Side-chain swaps in a nanobody against a Rhodobacterales response regulator

The target was a response regulator from Rhodobacterales, or possibly one domain of it: MKDRAVLCLDDEVLVAIDMADMLSENGFSDVSTAFTLRSAAELLERKEIGLAILDVNLGHGETSFEIARRVEEAGGTVVFASGYGAAQLPEEFRGNTILSKPIHERALTAALDRLE

The starting binder was a nanobody (VHH): QVQLQESGGGLVQAGGSLRLSCAVSGSIFSSSTMDWYRQAPGKQRELVASLNPGGSTYYADSVKGRFTITRDNAKNTVYLQMNSLKPEDTAVYYCHALYTYQDTPGLLSWYWGQGTQVTVSS

The site comprised a target strand, D30 to A34, with neighbouring loops and helices (numbering is sequential along each chain, not by an antibody scheme). The nanobody's L108 and W110 in CDR3, and W112 in the framework, formed backbone hydrogen bonds with target T33, V31 and S29, respectively. Its Y101, D103, T104 and L107 met the target helix bearing S39, E42, L43 and R46, while its S109 and Y111 reached target K47. Every structure and every effect on binding reported here came from computation, not experiment.

The first design carried Y101F, which was predicted to weaken binding. Both rings lay against target R46, so the contacts did not explain why losing the hydroxyl in this CDR3 position mattered. The starting nanobody remained the best design so far.

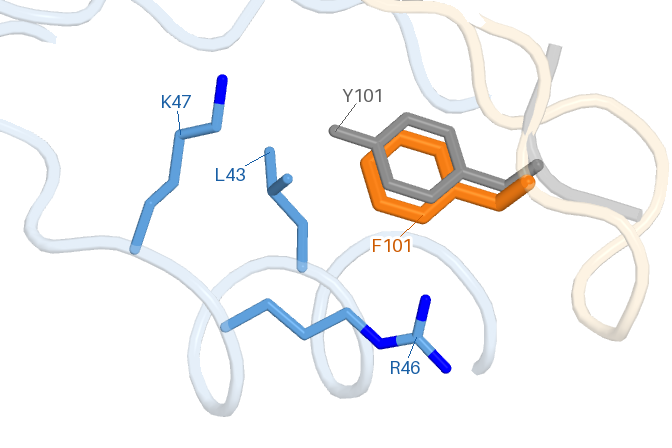
Y101F beside target L43, R46 and K47, with the old side chain in gray, the new one in orange and target residues in blue. These views use one predicted model apiece and draw its polar contacts as dashes; the text follows the consensus of the predictions, so the two can differ.

The swap L108Y was computed to be roughly neutral for binding. Tyrosine preserved the backbone hydrogen bond to target T33 and added a contact with target F35. This aromatic pairing brought no clear benefit, and leucine was retained.

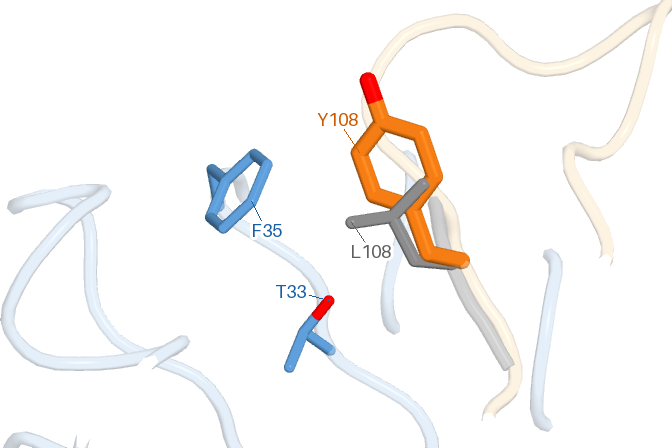
L108Y with target T33 and F35.

In the model, D103R left the nanobody far worse at binding. Aspartate had formed a salt bridge with target R46, whereas the arginine variant could not be placed reliably. The swap probably turned an attraction between opposite charges into repulsion, and it was dropped.

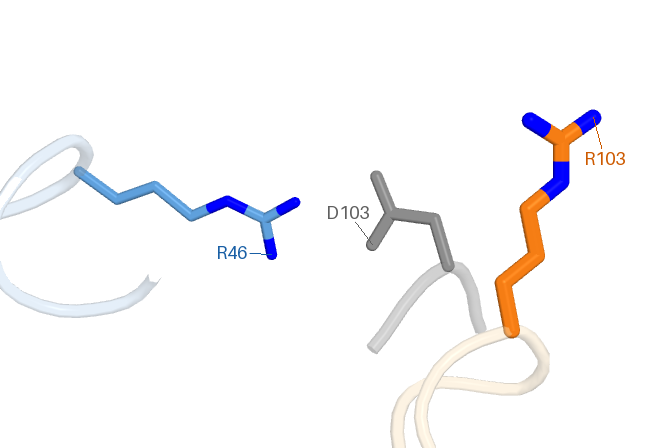
D103R laid onto the earlier design's pose, with target R46.

After L107Q, the predicted hold on the target was much looser. Leucine had rested against target A34 and L43, and glutamine gave no dependable binding arrangement. A polar amide presumably suited this nonpolar patch poorly, and leucine stayed.

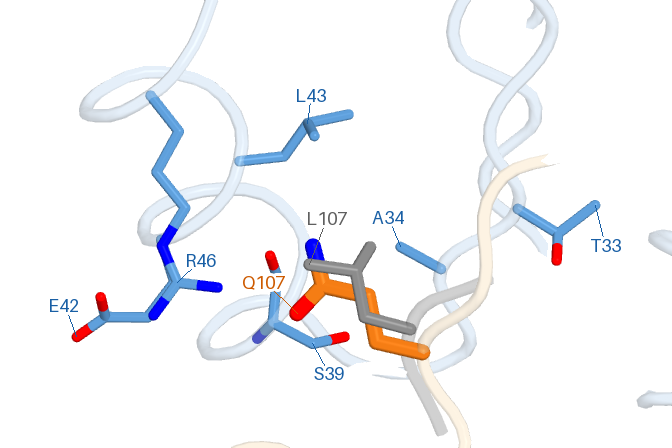
L107Q laid onto the earlier pose, near target A34, S39 and L43.

With W110Y, the nanobody was expected to bind better. Tryptophan had touched target I17, A20, D21 and V31. Tyrosine kept the A20 contact and the backbone bond to V31, and both touched and hydrogen-bonded to target T33. Nanobody Q1 also gained a hydrogen bond to the backbone of target D3. A ring with a polar tip may have suited the strand better than a broader indole. This became the best design so far.

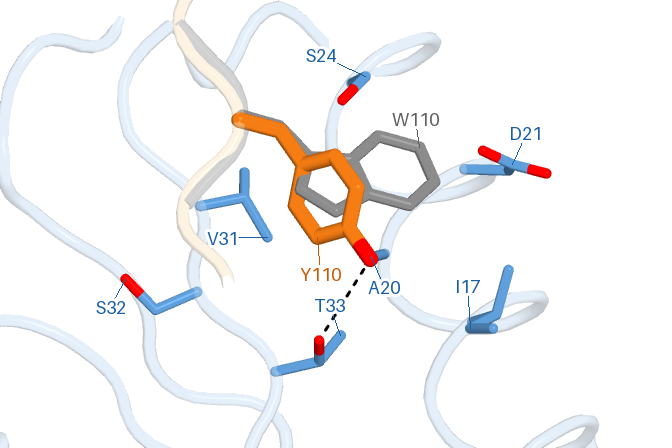
W110Y with target I17, A20, D21, V31 and T33.

On that background, Y110V greatly hindered modelled binding. Valine retained only the backbone bond to target V31, losing target A20 and T33, and the nanobody's Q1 bond also disappeared. Although valine generally favors strands, it was probably too short to reach those partners. Tyrosine was kept.

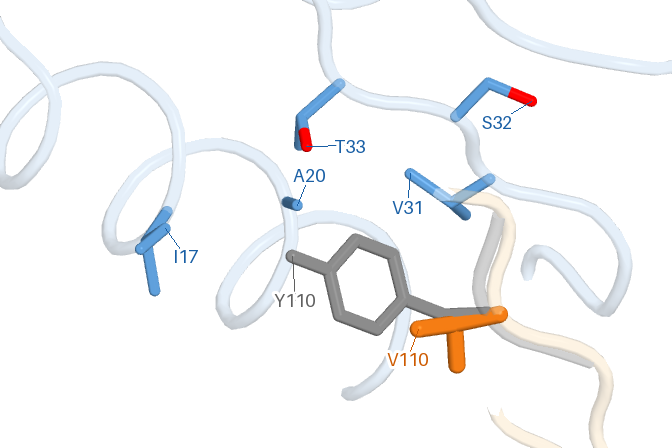
Y110V with target A20, V31 and T33.

Y111H appeared in the model to make a much poorer binder. Tyrosine had lain against target D30 and hydrogen-bonded to target K47, but the histidine complex was uncertain. The shorter side chain may have been unable to serve both partners, and it was not adopted.

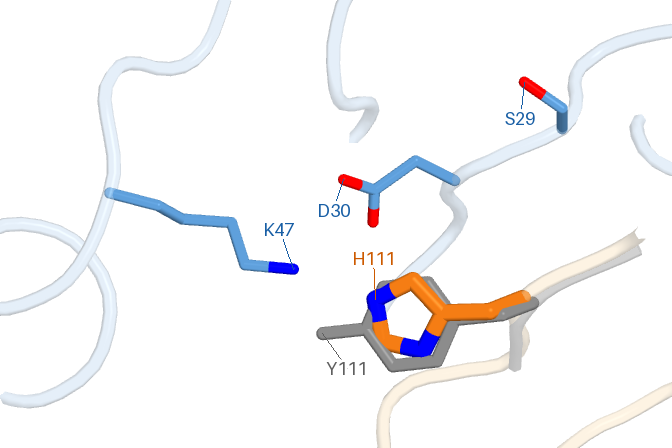
Y111H with target S29, D30 and K47.

After L107F and S109T together, the nanobody was predicted to hold on far more loosely. Leucine had fitted against target A34 and L43, and serine had hydrogen-bonded to target S32 and K47. No trustworthy placement emerged for the variant. Added bulk at either position could have crowded the interface, and both swaps were discarded.

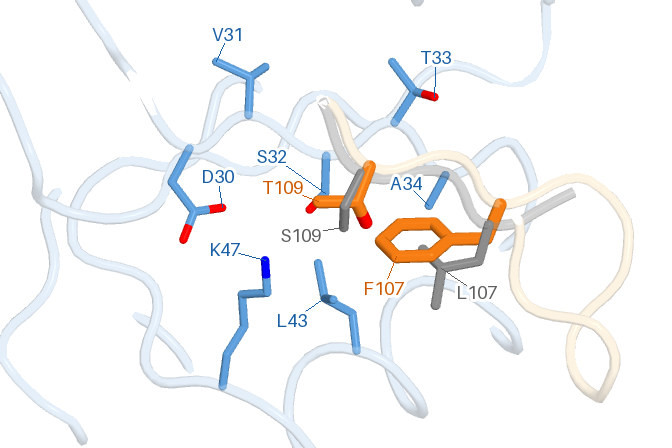
L107F and S109T laid onto the earlier pose, with target S32, A34, L43 and K47.

Given Y110H, the nanobody was expected to bind worse. Histidine maintained the backbone bond to target V31 but lost the contacts with target A20 and T33. A smaller polar ring apparently could not match the reach of tyrosine, which stayed.

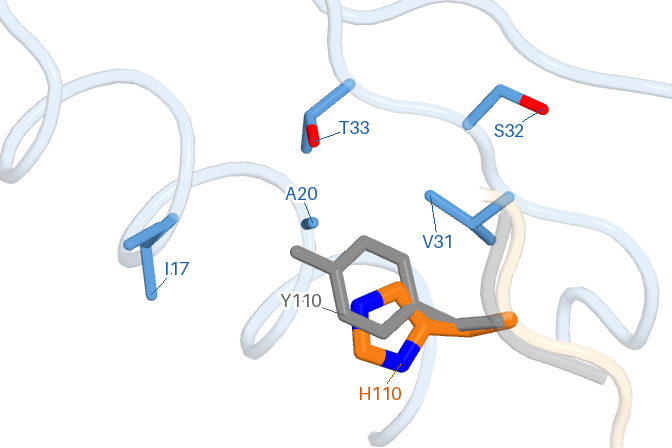
Y110H with target A20, V31 and T33.

Combining S109E with Y110T severely hindered computed binding. The swaps removed side chains that had hydrogen-bonded to target S32, K47 and T33, and the binding mode became unclear. Glutamate might in principle pair with K47, but no benefit was evident alongside the loss of the ring. Neither swap was kept.

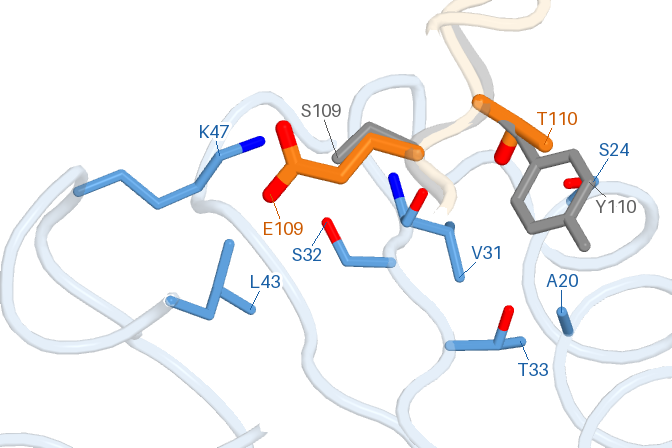
S109E and Y110T laid onto the earlier pose, with target A20, S32, T33 and K47.

In the model, L107Q with S109T left binding far weaker, with no reliable arrangement to inspect. L107Q alone had done likewise in the starting nanobody, so a polar group beside target A34 and L43 may have been sufficient. The effect of threonine on the bonds to target S32 and K47 remained unknown, and the pair was dropped.

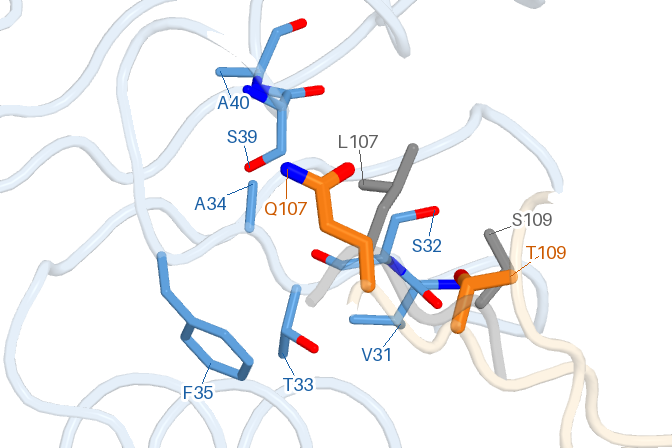
L107Q and S109T laid onto the earlier pose, with target S32, T33, A34 and S39.

After T104V, the predicted grip was tighter than that of the best design so far. Valine kept threonine's contacts with target S39 and E42 but gave up its hydrogen bond to target R46, and the nanobody's Q1 bond was lost too. The two side chains have similar shapes, so valine may have filled the same space at a lower cost of shedding water. T104V was carried forward with W110Y.

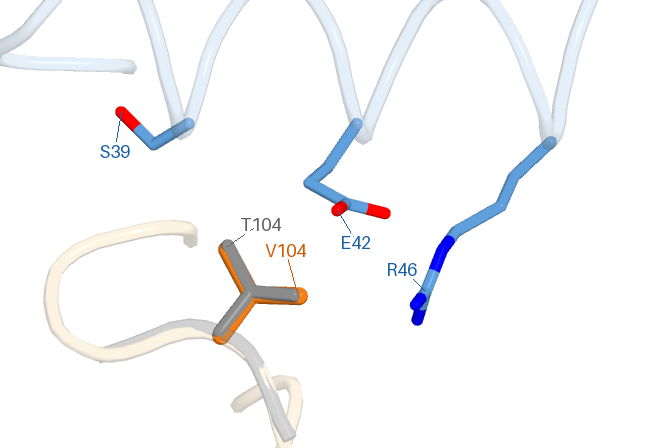
T104V with target S39, E42 and R46.

A design with Y101W and Y111G was expected to bind much worse. The tyrosines had met target R46 and target D30 and K47, respectively, and the variant's position could not be established. Tryptophan added bulk, while glycine removed a side chain and made the backbone more flexible. Either could have been responsible, and both tyrosines were retained.

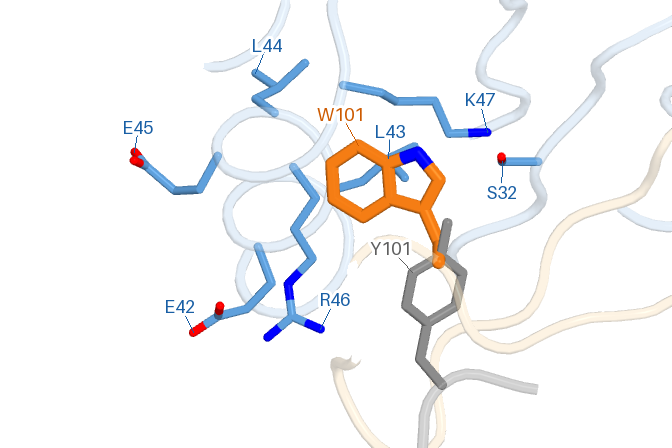
Y101W laid onto the earlier pose, near target L43, R46 and K47.

Together, S56T and L108Y helped predicted binding. Position 56, in the nanobody's CDR2, had no persistent target contact before or after. Y108 kept the backbone bond to target T33 and added contact with target F35. Nanobody L107 also gained contact with target S39, while W112 ceased to rest against target S29. L108Y alone had been neutral in the starting nanobody, so the gain could not be assigned to either swap. Both entered the best design so far.

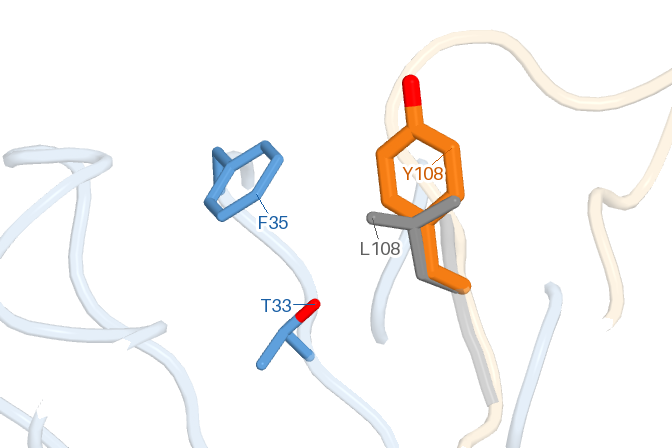
L108Y with target T33 and F35.

V104Y with Y110F appeared to make a poorer binder in the model. Y104 exchanged contact with target S39 for R38 and hydrogen-bonded to target E42. F110 touched target A20 and kept its backbone bond but, lacking a hydroxyl, lost target T33. Nanobody W112 again rested against target S29, while the salt bridge from D103 to target R46 disappeared. The lost polar interactions may have outweighed the gains, and neither swap was adopted.

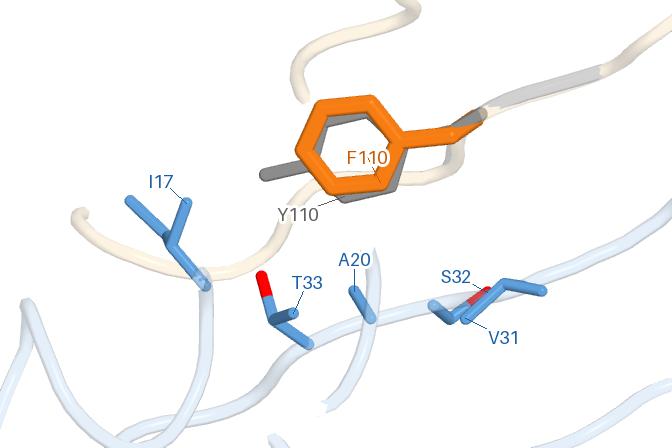
Y110F with target A20, V31 and T33.

After D103E and G106Y, the computed hold was far looser. Glutamate kept the charge but lost the salt bridge to target R46 and found no stable partner. Glycine had only grazed target T33, A34, F35 and S39, whereas tyrosine lay against F35, and nanobody W112 again leaned on target S29. The missing bridge was a plausible cause, although replacing glycine could also have strained the loop. The pair was discarded.

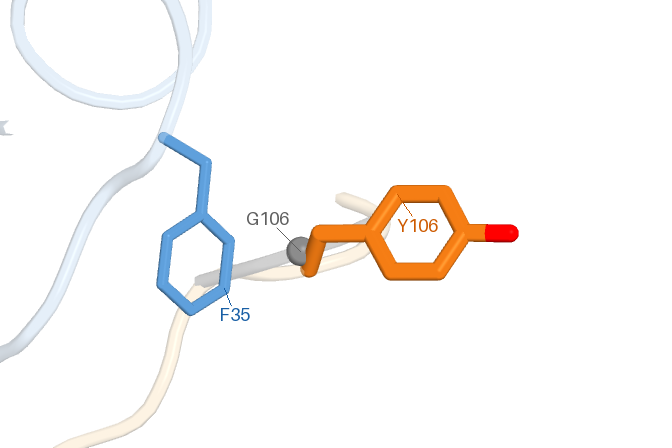
G106Y with target F35.

With Y111I, the nanobody was predicted to bind much worse. Isoleucine merely brushed target S29 and D30 and offered no hydrogen bond to target K47. Renewed contact between nanobody W112 and target S29 apparently could not make up for the ring and its hydroxyl, and tyrosine stayed.

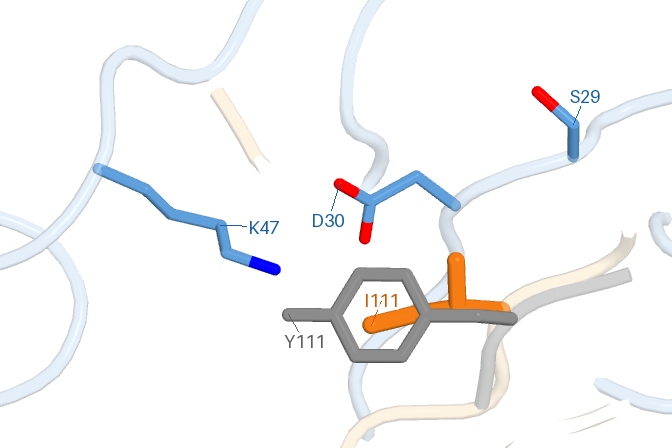
Y111I with target S29, D30 and K47.

The swap L107G strongly hindered modelled binding. Leucine had sat against target A34, S39 and L43, and without it no credible complex emerged. Glycine probably left that patch uncovered and loosened the loop, and it was not kept.

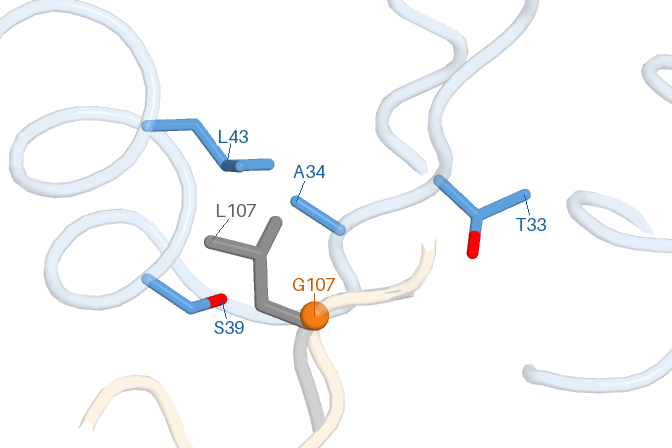
L107G laid onto the earlier pose, with target A34, S39 and L43.

The best design overall combined S56T, T104V, L108Y and W110Y. Its interface was modelled with confidence, and it was predicted to bind far better than the starting nanobody: QVQLQESGGGLVQAGGSLRLSCAVSGSIFSSSTMDWYRQAPGKQRELVASLNPGGTTYYADSVKGRFTITRDNAKNTVYLQMNSLKPEDTAVYYCHALYTYQDVPGLYSYYWGQGTQVTVSS

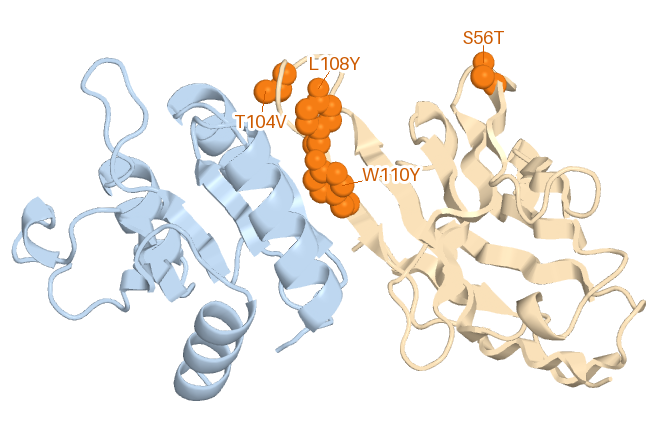
The whole final complex, with the target in pale blue, the binder in pale orange and side chains that differ from the start as orange spheres.

For this target, the predictions favored a binder that paired its backbone at 108, 110 and 112 with target T33, V31 and S29. Along that stretch they preferred tyrosine at 110 to reach target T33 and tyrosine at 111 for target D30 and K47. Serine at 109, changed only in paired swaps, and W112, never changed, supplied further hydrogen bonds. Tyrosine at 108 was accommodated beside target F35, though a gain appeared only together with S56T. Toward the target helix, the predictions favored leucine at 107 against A34 and L43, a compact nonpolar valine at 104 against S39 and E42, and tyrosine at 101 and aspartate at 103 beside R46. They argued against reversing the charge at 103, making 107 polar or removing its side chain, and replacing the tyrosines at 110 and 111 with smaller residues.